The target, a DUF4926 domain-containing protein from Entotheonella: MMQKKPTCYDVVAVLQDVPDQGVKAGWVGTVVEVLDEDIFLVEFADTQGRTLLLPTLSGKKLLVLDALHAELTPV

The starting binder, a nanobody: QVQLVESGGGLVQAGGTLKLSCAASGSTFIAEWMAWYRQAPGKQRELVASINNIGGTTYADSVKGRFTISKDNAENTLYLRMNSLKPEDTAVYYCKAIFDSGGRLSEYWGQGTQVTVSS

Modelled complex:
């Protein structure tokens, strides 16, 4: 079974570097818009909430953390 | 109160070139992300190209290699250079911008500009 498709406000991890969008694997951001079937706008913000980067990423390069949240931490 | 105004549309023969502009007014902030969308009659609006605040671009497969998106941050103006135009590129082209104001993202749309490509 494939992972959950990202939707607005999901927290996602980047699975691989996307140099043309300025992101690296392991970065965590928030989906702010679904642009197309497999294209998402993801916000990476500083600690003050200001947008640092707003890349456009394929869902194939994203892992939805909220879909796994109940099982990602020791519970 | 941000306003986006598109220009540069018109009638062009197949194989021709057009350059669309989208000027953003009413904000002192640079847009975090801007894009061109298009909507042909009877079709859903589709993303054509996007550009973010570090120059990262995306293109729909149908326009890749023919269209070029660019942005002038000093004038807060988005451009779309469309080469090798085809009749299937006929649509209303819309500008979209996302701004960060006080830690909140707000989106704005332009009114659209008609591009008609004759065979």
């Amino acid at each position: 079974m494939m992972q959950k498709k990202p939707t607005c406000y999901d927290v996602v991890a980047v699975l691989q570097d996307v140099p043309d969008q300025g992101v690296k694997a392991g970065w965590v951001g928030t989906v702010v818009e679904v642009l197309d079937e497999d294209i998402f706008l993801v916000e990476f913000a500083d600690t003050q909430g200001r947008t640092l980067l707003l890349p456009t990423l394929s869902g194939k390069k994203l892992l939805v953390l909220d879909a796994l949240h109940a099982e990602l931490t020791p519970v | 109160q941000v306003q986006l105004v598109e220009s540069g549309g018109g009638l062009v023969q197949a194989g021709g070139t057009l350059k669309l502009s989208c000027a953003a007014s009413g904000s002192t902030f640079i847009a975090e992300w801007m894009a061109w969308y298009r909507q042909a009659p009877g079709k859903q609006r589709e993303l054509v190209a996007s550009i973010n605040n570090i120059g990262g671009t995306t293109y729909a497969d149908s326009v890749k290699g023919r269209f070029t998106i660019s942005k002038d941050n000093a004038e807060n103006t988005l451009y779309l250079r469309m080469n090798s135009l085809k009749p299937e590129d006929t649509a209303v082209y819309y500008c979209k911008a996302i701004f960060d104001s006080g830690g909140r993202l707000s989106e704005y749309w332009g009114q659209g500009t008609q591009v008609t490509v004759s065979s």

The site combined target loop residues Gly49 to Pro55, rich in leucine, with strand residues including Glu33, Leu35, Ile39, Leu41, Glu43 and Thr56. Helical Asp20 and Gln21 lay near the binder's CDR2, one of its three binding loops.

Every structure and outcome here was computed, and none was measured. Numbering is sequential along each chain and follows no antibody scheme. Mutations always refer to the binder, and the residues they contact belong to the target. Each candidate was made from the baseline, the best design up to that point, and compared with it.

The first candidate combined Ile54Leu and Gly56Asp in CDR2. Ile54 had rested on the target's Leu53, while Gly56 grazed Asp20 and Gln21. In the prediction, the pair seemed to hurt binding, and it was dropped. No reliable pose emerged. An aspartate near the target's Asp20 could have been repelled, but neither mutation was tested alone.

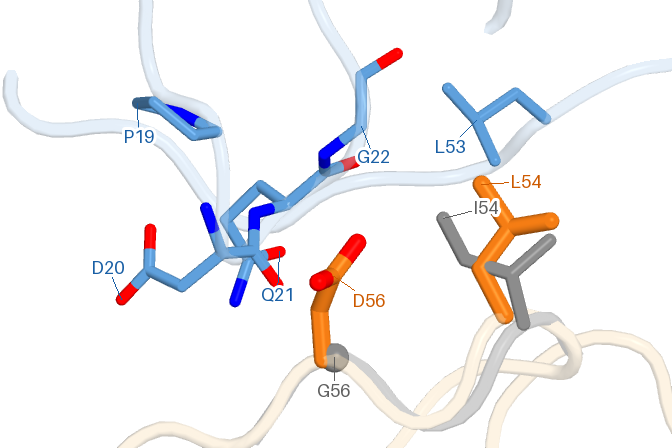
Ile54Leu and Gly56Asp laid onto the earlier pose near target Asp20, Gln21 and Leu53, with old side chains gray, new ones orange and target residues blue. The close-ups each come from a single predicted structure, whose polar contacts are dashed; the discussion ignores those that don't recur across predictions.

Next came Glu32Pro in CDR1 with Gly56Asn. Glu32 had lain against the target's Thr51 and Leu54, and Gly56 beside Asp20 and Gln21. This variant was a weaker predicted binder than the baseline. Its placement was uncertain, so contacts offered no explanation. Introducing proline and removing glycine both restrict a backbone, and either might have disturbed a loop.

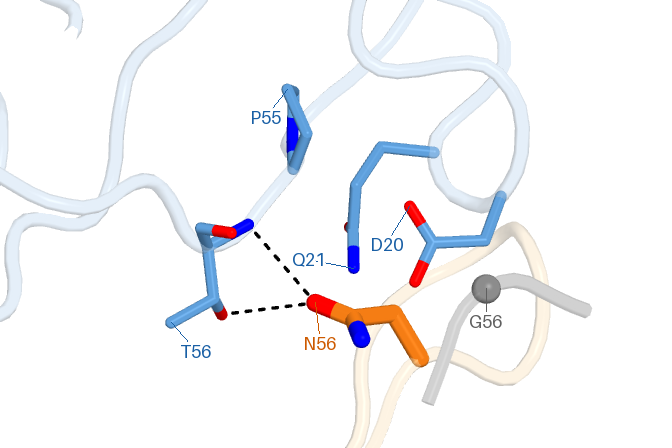
Gly56Asn with target Asp20, Gln21, Pro55 and Thr56.

Trp33Phe in CDR1 was paired with Thr58Tyr in CDR2. Trp33 had covered the target's Leu35, Leu41 and Leu54 and hydrogen-bonded to Thr56, which Thr58 also touched. The pair yielded a binder predicted to grip more firmly, and it became the baseline. Phe33 kept the leucine contacts but lacked the hydrogen bond, and the binder's Ser50 now bonded to Thr56. Tyr58 reached Ile39 as well as Thr56, so wider hydrophobic coverage was a plausible reason.

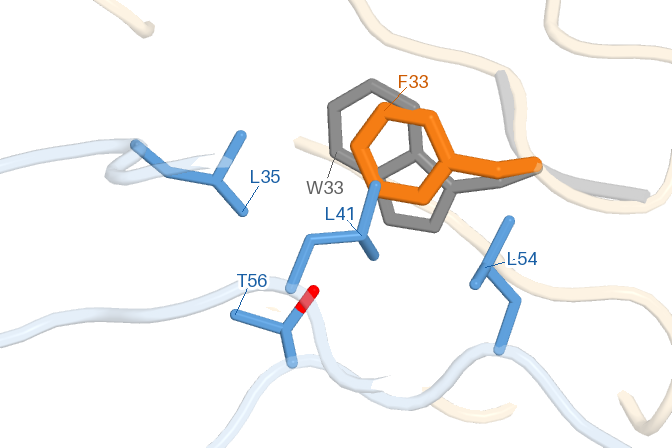
Trp33Phe with target Leu35, Leu41, Leu54 and Thr56.

Asn52Leu in CDR2 came with Gly103Gln in CDR3. In the new baseline, Asn52 lightly touched the target's Gln21 and Leu53 to Pro55, and Gly103 brushed Gly49. These mutations probably left the binder holding far less tightly, according to the model. No dependable pose was found. Leucine could not offer the hydrogen bond that Asn52 had made to Gln21 in the starting design, though the glutamine might also have been responsible.

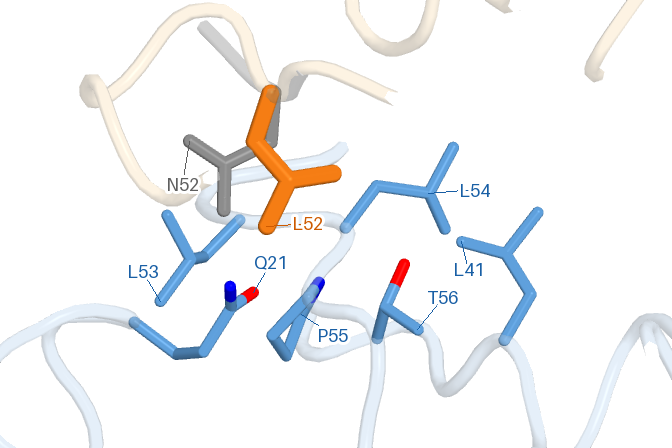
Asn52Leu laid onto the earlier pose near target Gln21 and Leu53 to Thr56.

Glu32Tyr replaced the acidic side chain lying on the target's Thr51 and Leu54. Once it was made, the predicted interaction stayed about the same, and the baseline stood. Tyr32 kept both contacts and hydrogen-bonded to the Thr51 backbone. However, the binder's Asp100 lost its hold on Thr51, and Leu105 left Val32, so gains and losses may have cancelled.

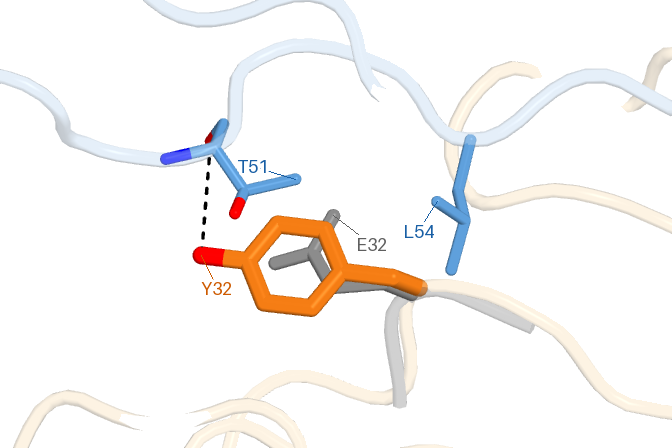
Glu32Tyr with target Thr51 and Leu54.

Asp100Glu and Gly103Ser both altered CDR3. Asp100 had touched the target's Thr51 and hydrogen-bonded to its backbone, while Gly103 skimmed Gly49. The computed consequence was preserved binding, and neither was kept. Glu100 retained the bond and reached Arg50, but also approached the like-charged Glu43, perhaps offsetting any benefit. Ser103 remained at the fringe.

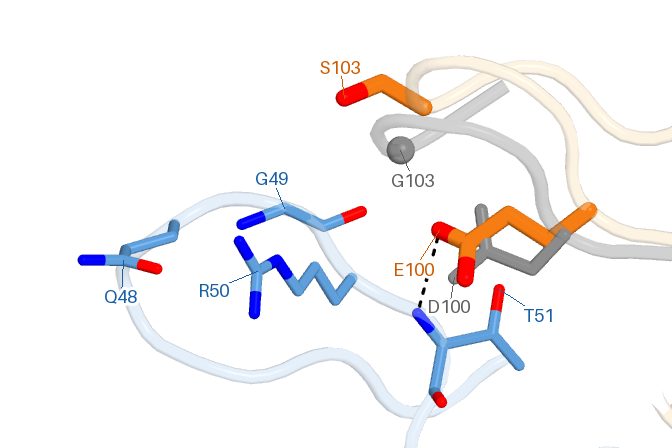
Asp100Glu and Gly103Ser with target Gln48 to Thr51.

Ile54Ser shortened the side chain resting on the target's Leu53. It seemed neutral for predicted binding and was not adopted. Serine scarcely reached Leu53, which suggested that this hydrophobic contact contributed little. A contact can be visible in a model without being important.

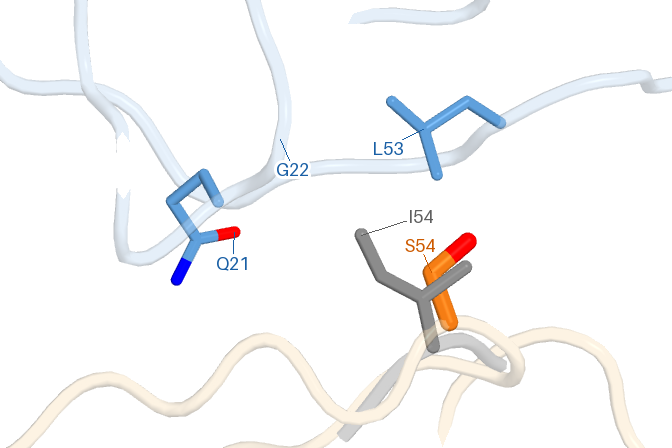
Ile54Ser with target Gln21, Gly22 and Leu53.

Asp100Thr was combined with Leu105Ala, also in CDR3. Asp100 had bonded to the target's Thr51 backbone, and Leu105 had leaned on Val32 and Leu54. The variant was computed to be a weaker binder than the baseline. Thr100 hydrogen-bonded to Thr51 and touched Leu54, and the binder's Asn52 gained a bond to the Leu54 backbone. Yet Ala105 only grazed Val32, and the binder's Ile98 came off Leu54. The new bonds apparently did not repay the lost packing.

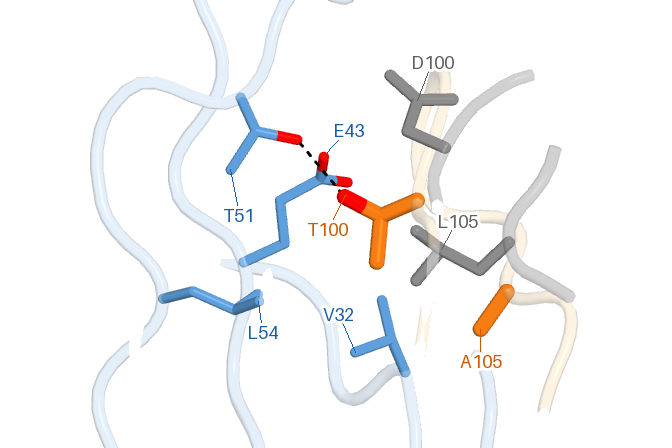
Asp100Thr and Leu105Ala near target Val32, Glu43, Thr51 and Leu54, with the old binder laid onto the new pose.

Leu105Ala was then made alone, trimming the side chain that met the target's Val32 and Leu54. It yielded a binder expected to grip less firmly. Ala105 made no lasting contact, and the binder's Glu32 slipped off Thr51. This isolated the cost of shortening Leu105, whose nonpolar bulk was probably needed to reach the target.

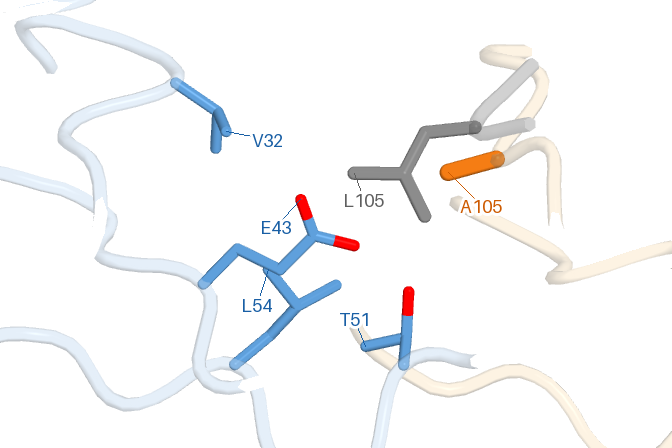
Leu105Ala with target Val32, Glu43, Thr51 and Leu54.

Gly56Tyr was tried with Asp100Gln. Gly56 had sat just within reach of the target's Asp20 and Gln21, and Asp100 had bonded to Thr51. The modelled binder probably held about as tightly as before, and the baseline stayed. Tyr56 lay against Asp20, Gln21 and Thr56, while Gln100 kept the backbone bond to Thr51 and also bonded to its side chain. Elsewhere, the binder's Phe33 left Leu54 and Ser50 lost its bond to Thr56, suggesting a trade of contacts. Position 56 could evidently accommodate a large side chain in this setting.

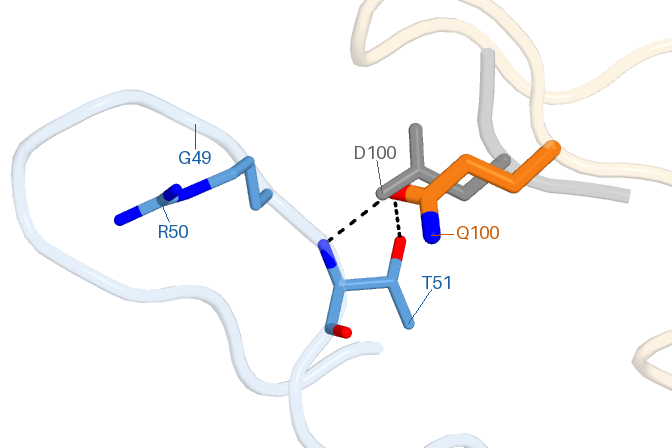
Asp100Gln with target Gly49, Arg50 and Thr51.

Glu32Met and Phe33Ala changed neighbours in CDR1. Glu32 had touched the target's Thr51 and Leu54, and Phe33 had covered Leu35, Leu41 and Leu54. Once both were made, the predicted interaction was undermined. The model could not settle on a pose. Removing the ring from the leucine patch was the likelier cause, although the pairing left that unproven.

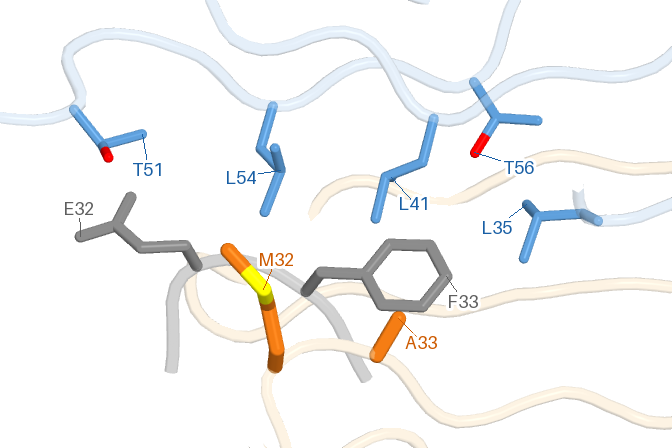
Glu32Met and Phe33Ala with target Leu35, Leu41, Thr51, Leu54 and Thr56.

Phe33Trp restored the original residue where phenylalanine covered the target's leucine patch. The predicted consequence was essentially unchanged binding, so Phe33 stayed. Tryptophan met the same leucines, although the binder's Leu105 lost contact with Leu54. Either ring appeared to serve, which pointed to Thr58Tyr as the main source of the earlier gain.

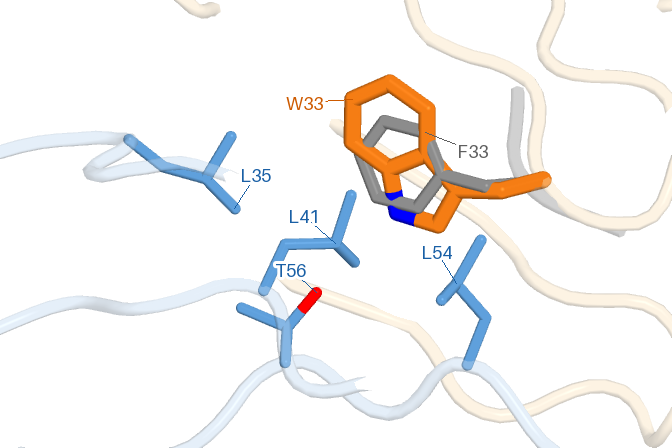
Phe33Trp with target Leu35, Leu41, Leu54 and Thr56.

Ser50Thr added a methyl group to the CDR2 residue that hydrogen-bonded to the target's Thr56. It seemed to help predicted binding and entered the baseline. Thr50 preserved the bond, and the binder's framework residue Leu47 gained contact with Asp36. The branched side chain may have filled space better or held its hydroxyl more steadily.

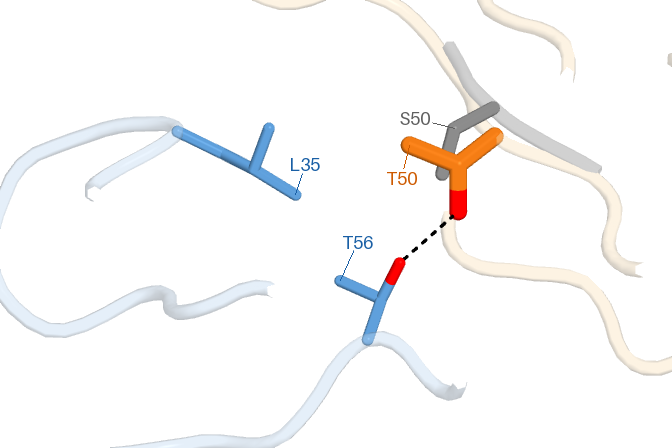
Ser50Thr with target Leu35 and Thr56.

Glu32Met returned, this time with Asn53Leu in CDR2. Glu32 had lain on the target's Thr51 and Leu54, while Asn53 brushed Leu52 and Leu53. This variant was a stronger predicted binder, and both mutations were carried forward. Met32 added the target's Leu52 to the existing contacts, and the binder's Asn52 bonded to the Gln21 backbone. The binder's new Leu53 hardly touched the target. A flexible, nonpolar methionine plausibly suited the leucine-rich loop, but its contribution was not separated from its partner's.

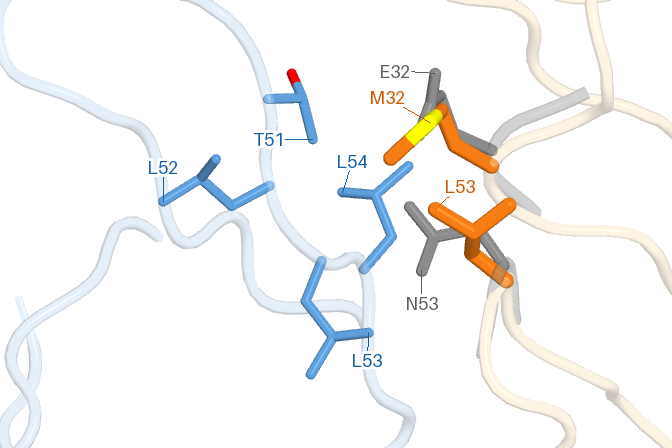
Glu32Met and Asn53Leu with target Thr51, Leu52, Leu53 and Leu54.

Gly56Arg was paired with Leu105Tyr. Gly56 still bordered the target's Asp20 and Gln21, and Leu105 now rested on Thr51 and Leu54. The pair yielded a binder predicted to grip far less firmly. Without a trustworthy pose, the cause remained open. Tyrosine might have crowded the space that leucine fitted, or arginine might have disturbed CDR2.

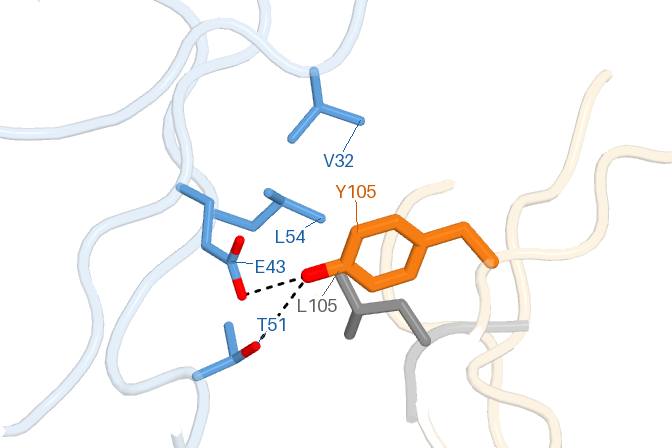
Leu105Tyr with target Val32, Glu43, Thr51 and Leu54.

Lys96Arg changed the CDR3 residue that formed a salt bridge with the target's Glu33. By the prediction, it probably left binding just as tight, and lysine was retained. Arg96 kept the bridge, suggesting that either positive side chain sufficed. The binder's Glu107 no longer sat close to Glu33, while Thr50 lost its packing against Thr56.

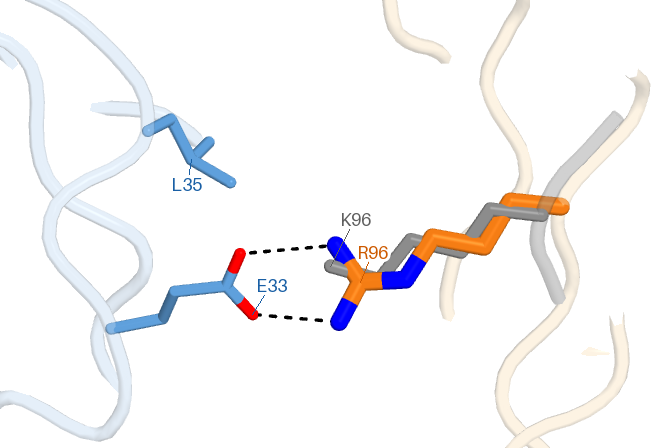
Lys96Arg with target Glu33 and Leu35.

Glu107Arg reversed a CDR3 charge that had sat near the target's similarly charged Glu33. Once it was made, the computed interaction was much as in the baseline, which stood. Arg107 formed a salt bridge with Glu33 and hydrogen-bonded to the Val32 backbone, but the binder's Thr50 again lost packing on Thr56. Salt bridges must compete with water, which may explain why better-looking electrostatics brought no clear gain.

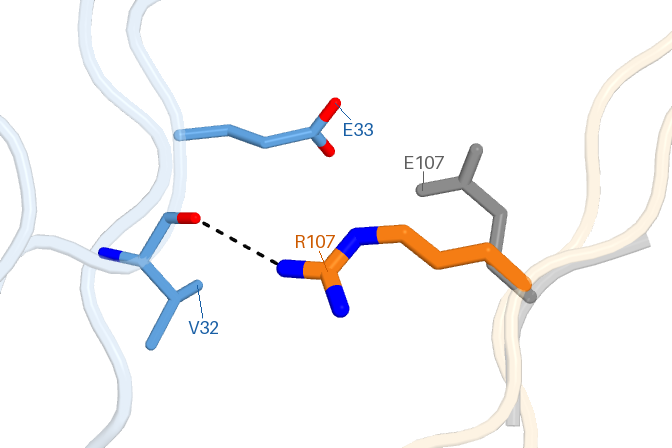
Glu107Arg with target Val32 and Glu33.

Gly56Leu and Thr57Leu altered adjacent CDR2 residues. Gly56 had grazed the target's Asp20 and Gln21, and the Thr57 backbone had hydrogen-bonded to Gln21. The predicted consequence was greatly weakened binding. Leu56 touched Gln21, the backbone bond survived, and the framework gained bonds to Leu35 and Asp36. However, the binder's Met32 lost Leu52 and Leu54, and Phe33 also lost Leu54. The binder may have shifted, pulling CDR1 off the leucines.

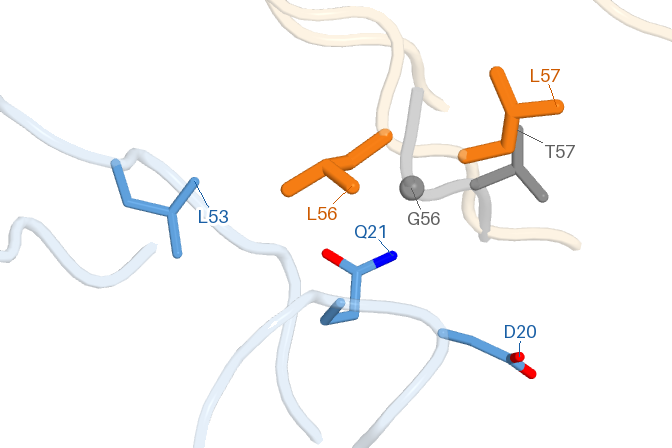
Gly56Leu and Thr57Leu with target Asp20, Gln21 and Leu53.

Met32Trp came with Phe33His. Met32 had contacted the target's Thr51, Leu52 and Leu54, and Phe33 had spanned Leu35, Leu41 and Leu54. In the model, the pair seemed to hurt binding severely. Trp32 extended to the target's Leu53, but His33 retained only Leu41, and the binder's Asn52 lost its bond to the Gln21 backbone. The smaller, more polar histidine probably covered the patch poorly, though tryptophan's bulk could also have contributed.

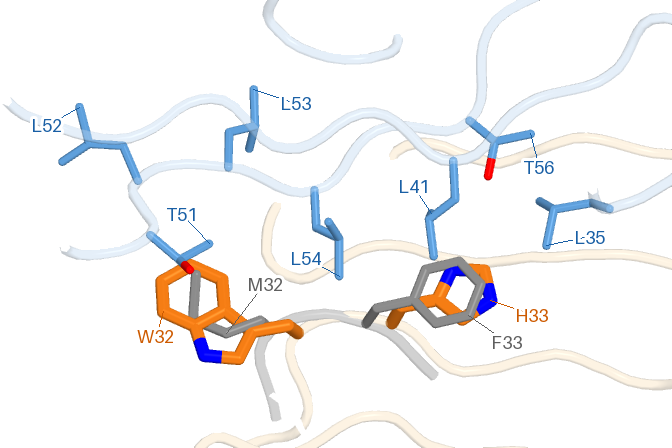
Met32Trp and Phe33His with target Leu35, Leu41, Thr51 to Leu54, and Thr56.

The best design overall carried Glu32Met, Trp33Phe, Ser50Thr, Asn53Leu and Thr58Tyr. Its interface was modelled with confidence, and its predicted binding was far better than that of the start.

Its sequence: QVQLVESGGGLVQAGGTLKLSCAASGSTFIAMFMAWYRQAPGKQRELVATINLIGGTYYADSVKGRFTISKDNAENTLYLRMNSLKPEDTAVYYCKAIFDSGGRLSEYWGQGTQVTVSS

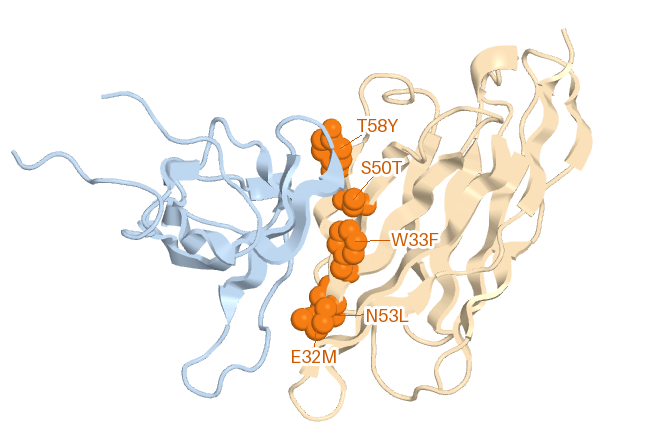
The final complex, with the target pale blue, the binder pale orange and side chains that differ from the start shown as orange spheres.

Taken together, the predictions favored a binder that covered this target's hydrophobic surface. That meant phenylalanine or tryptophan at binder position 33 over target Leu35, Leu41 and Leu54, and leucine at 105 against Leu54. Methionine at 32, introduced with leucine at 53, extended the coverage to target Leu52, while tyrosine at 58 reached Ile39. Around this core, the favored design used threonine at 50 to bond with target Thr56, Asn52 and the backbone at 57 to hold Gln21, and lysine or arginine at 96 to meet Glu33. Binder positions 54, 100 and 107 tolerated the polar or charged alternatives seen in the neutral candidates.

The predictions argued against shrinking Leu105 and, less directly, against alanine or histidine at 33. Replacing Gly56 never brought a gain, although it was always changed alongside another residue. Above all, they disfavored gaining contacts around the edge at the price of the packing on the target's Leu54.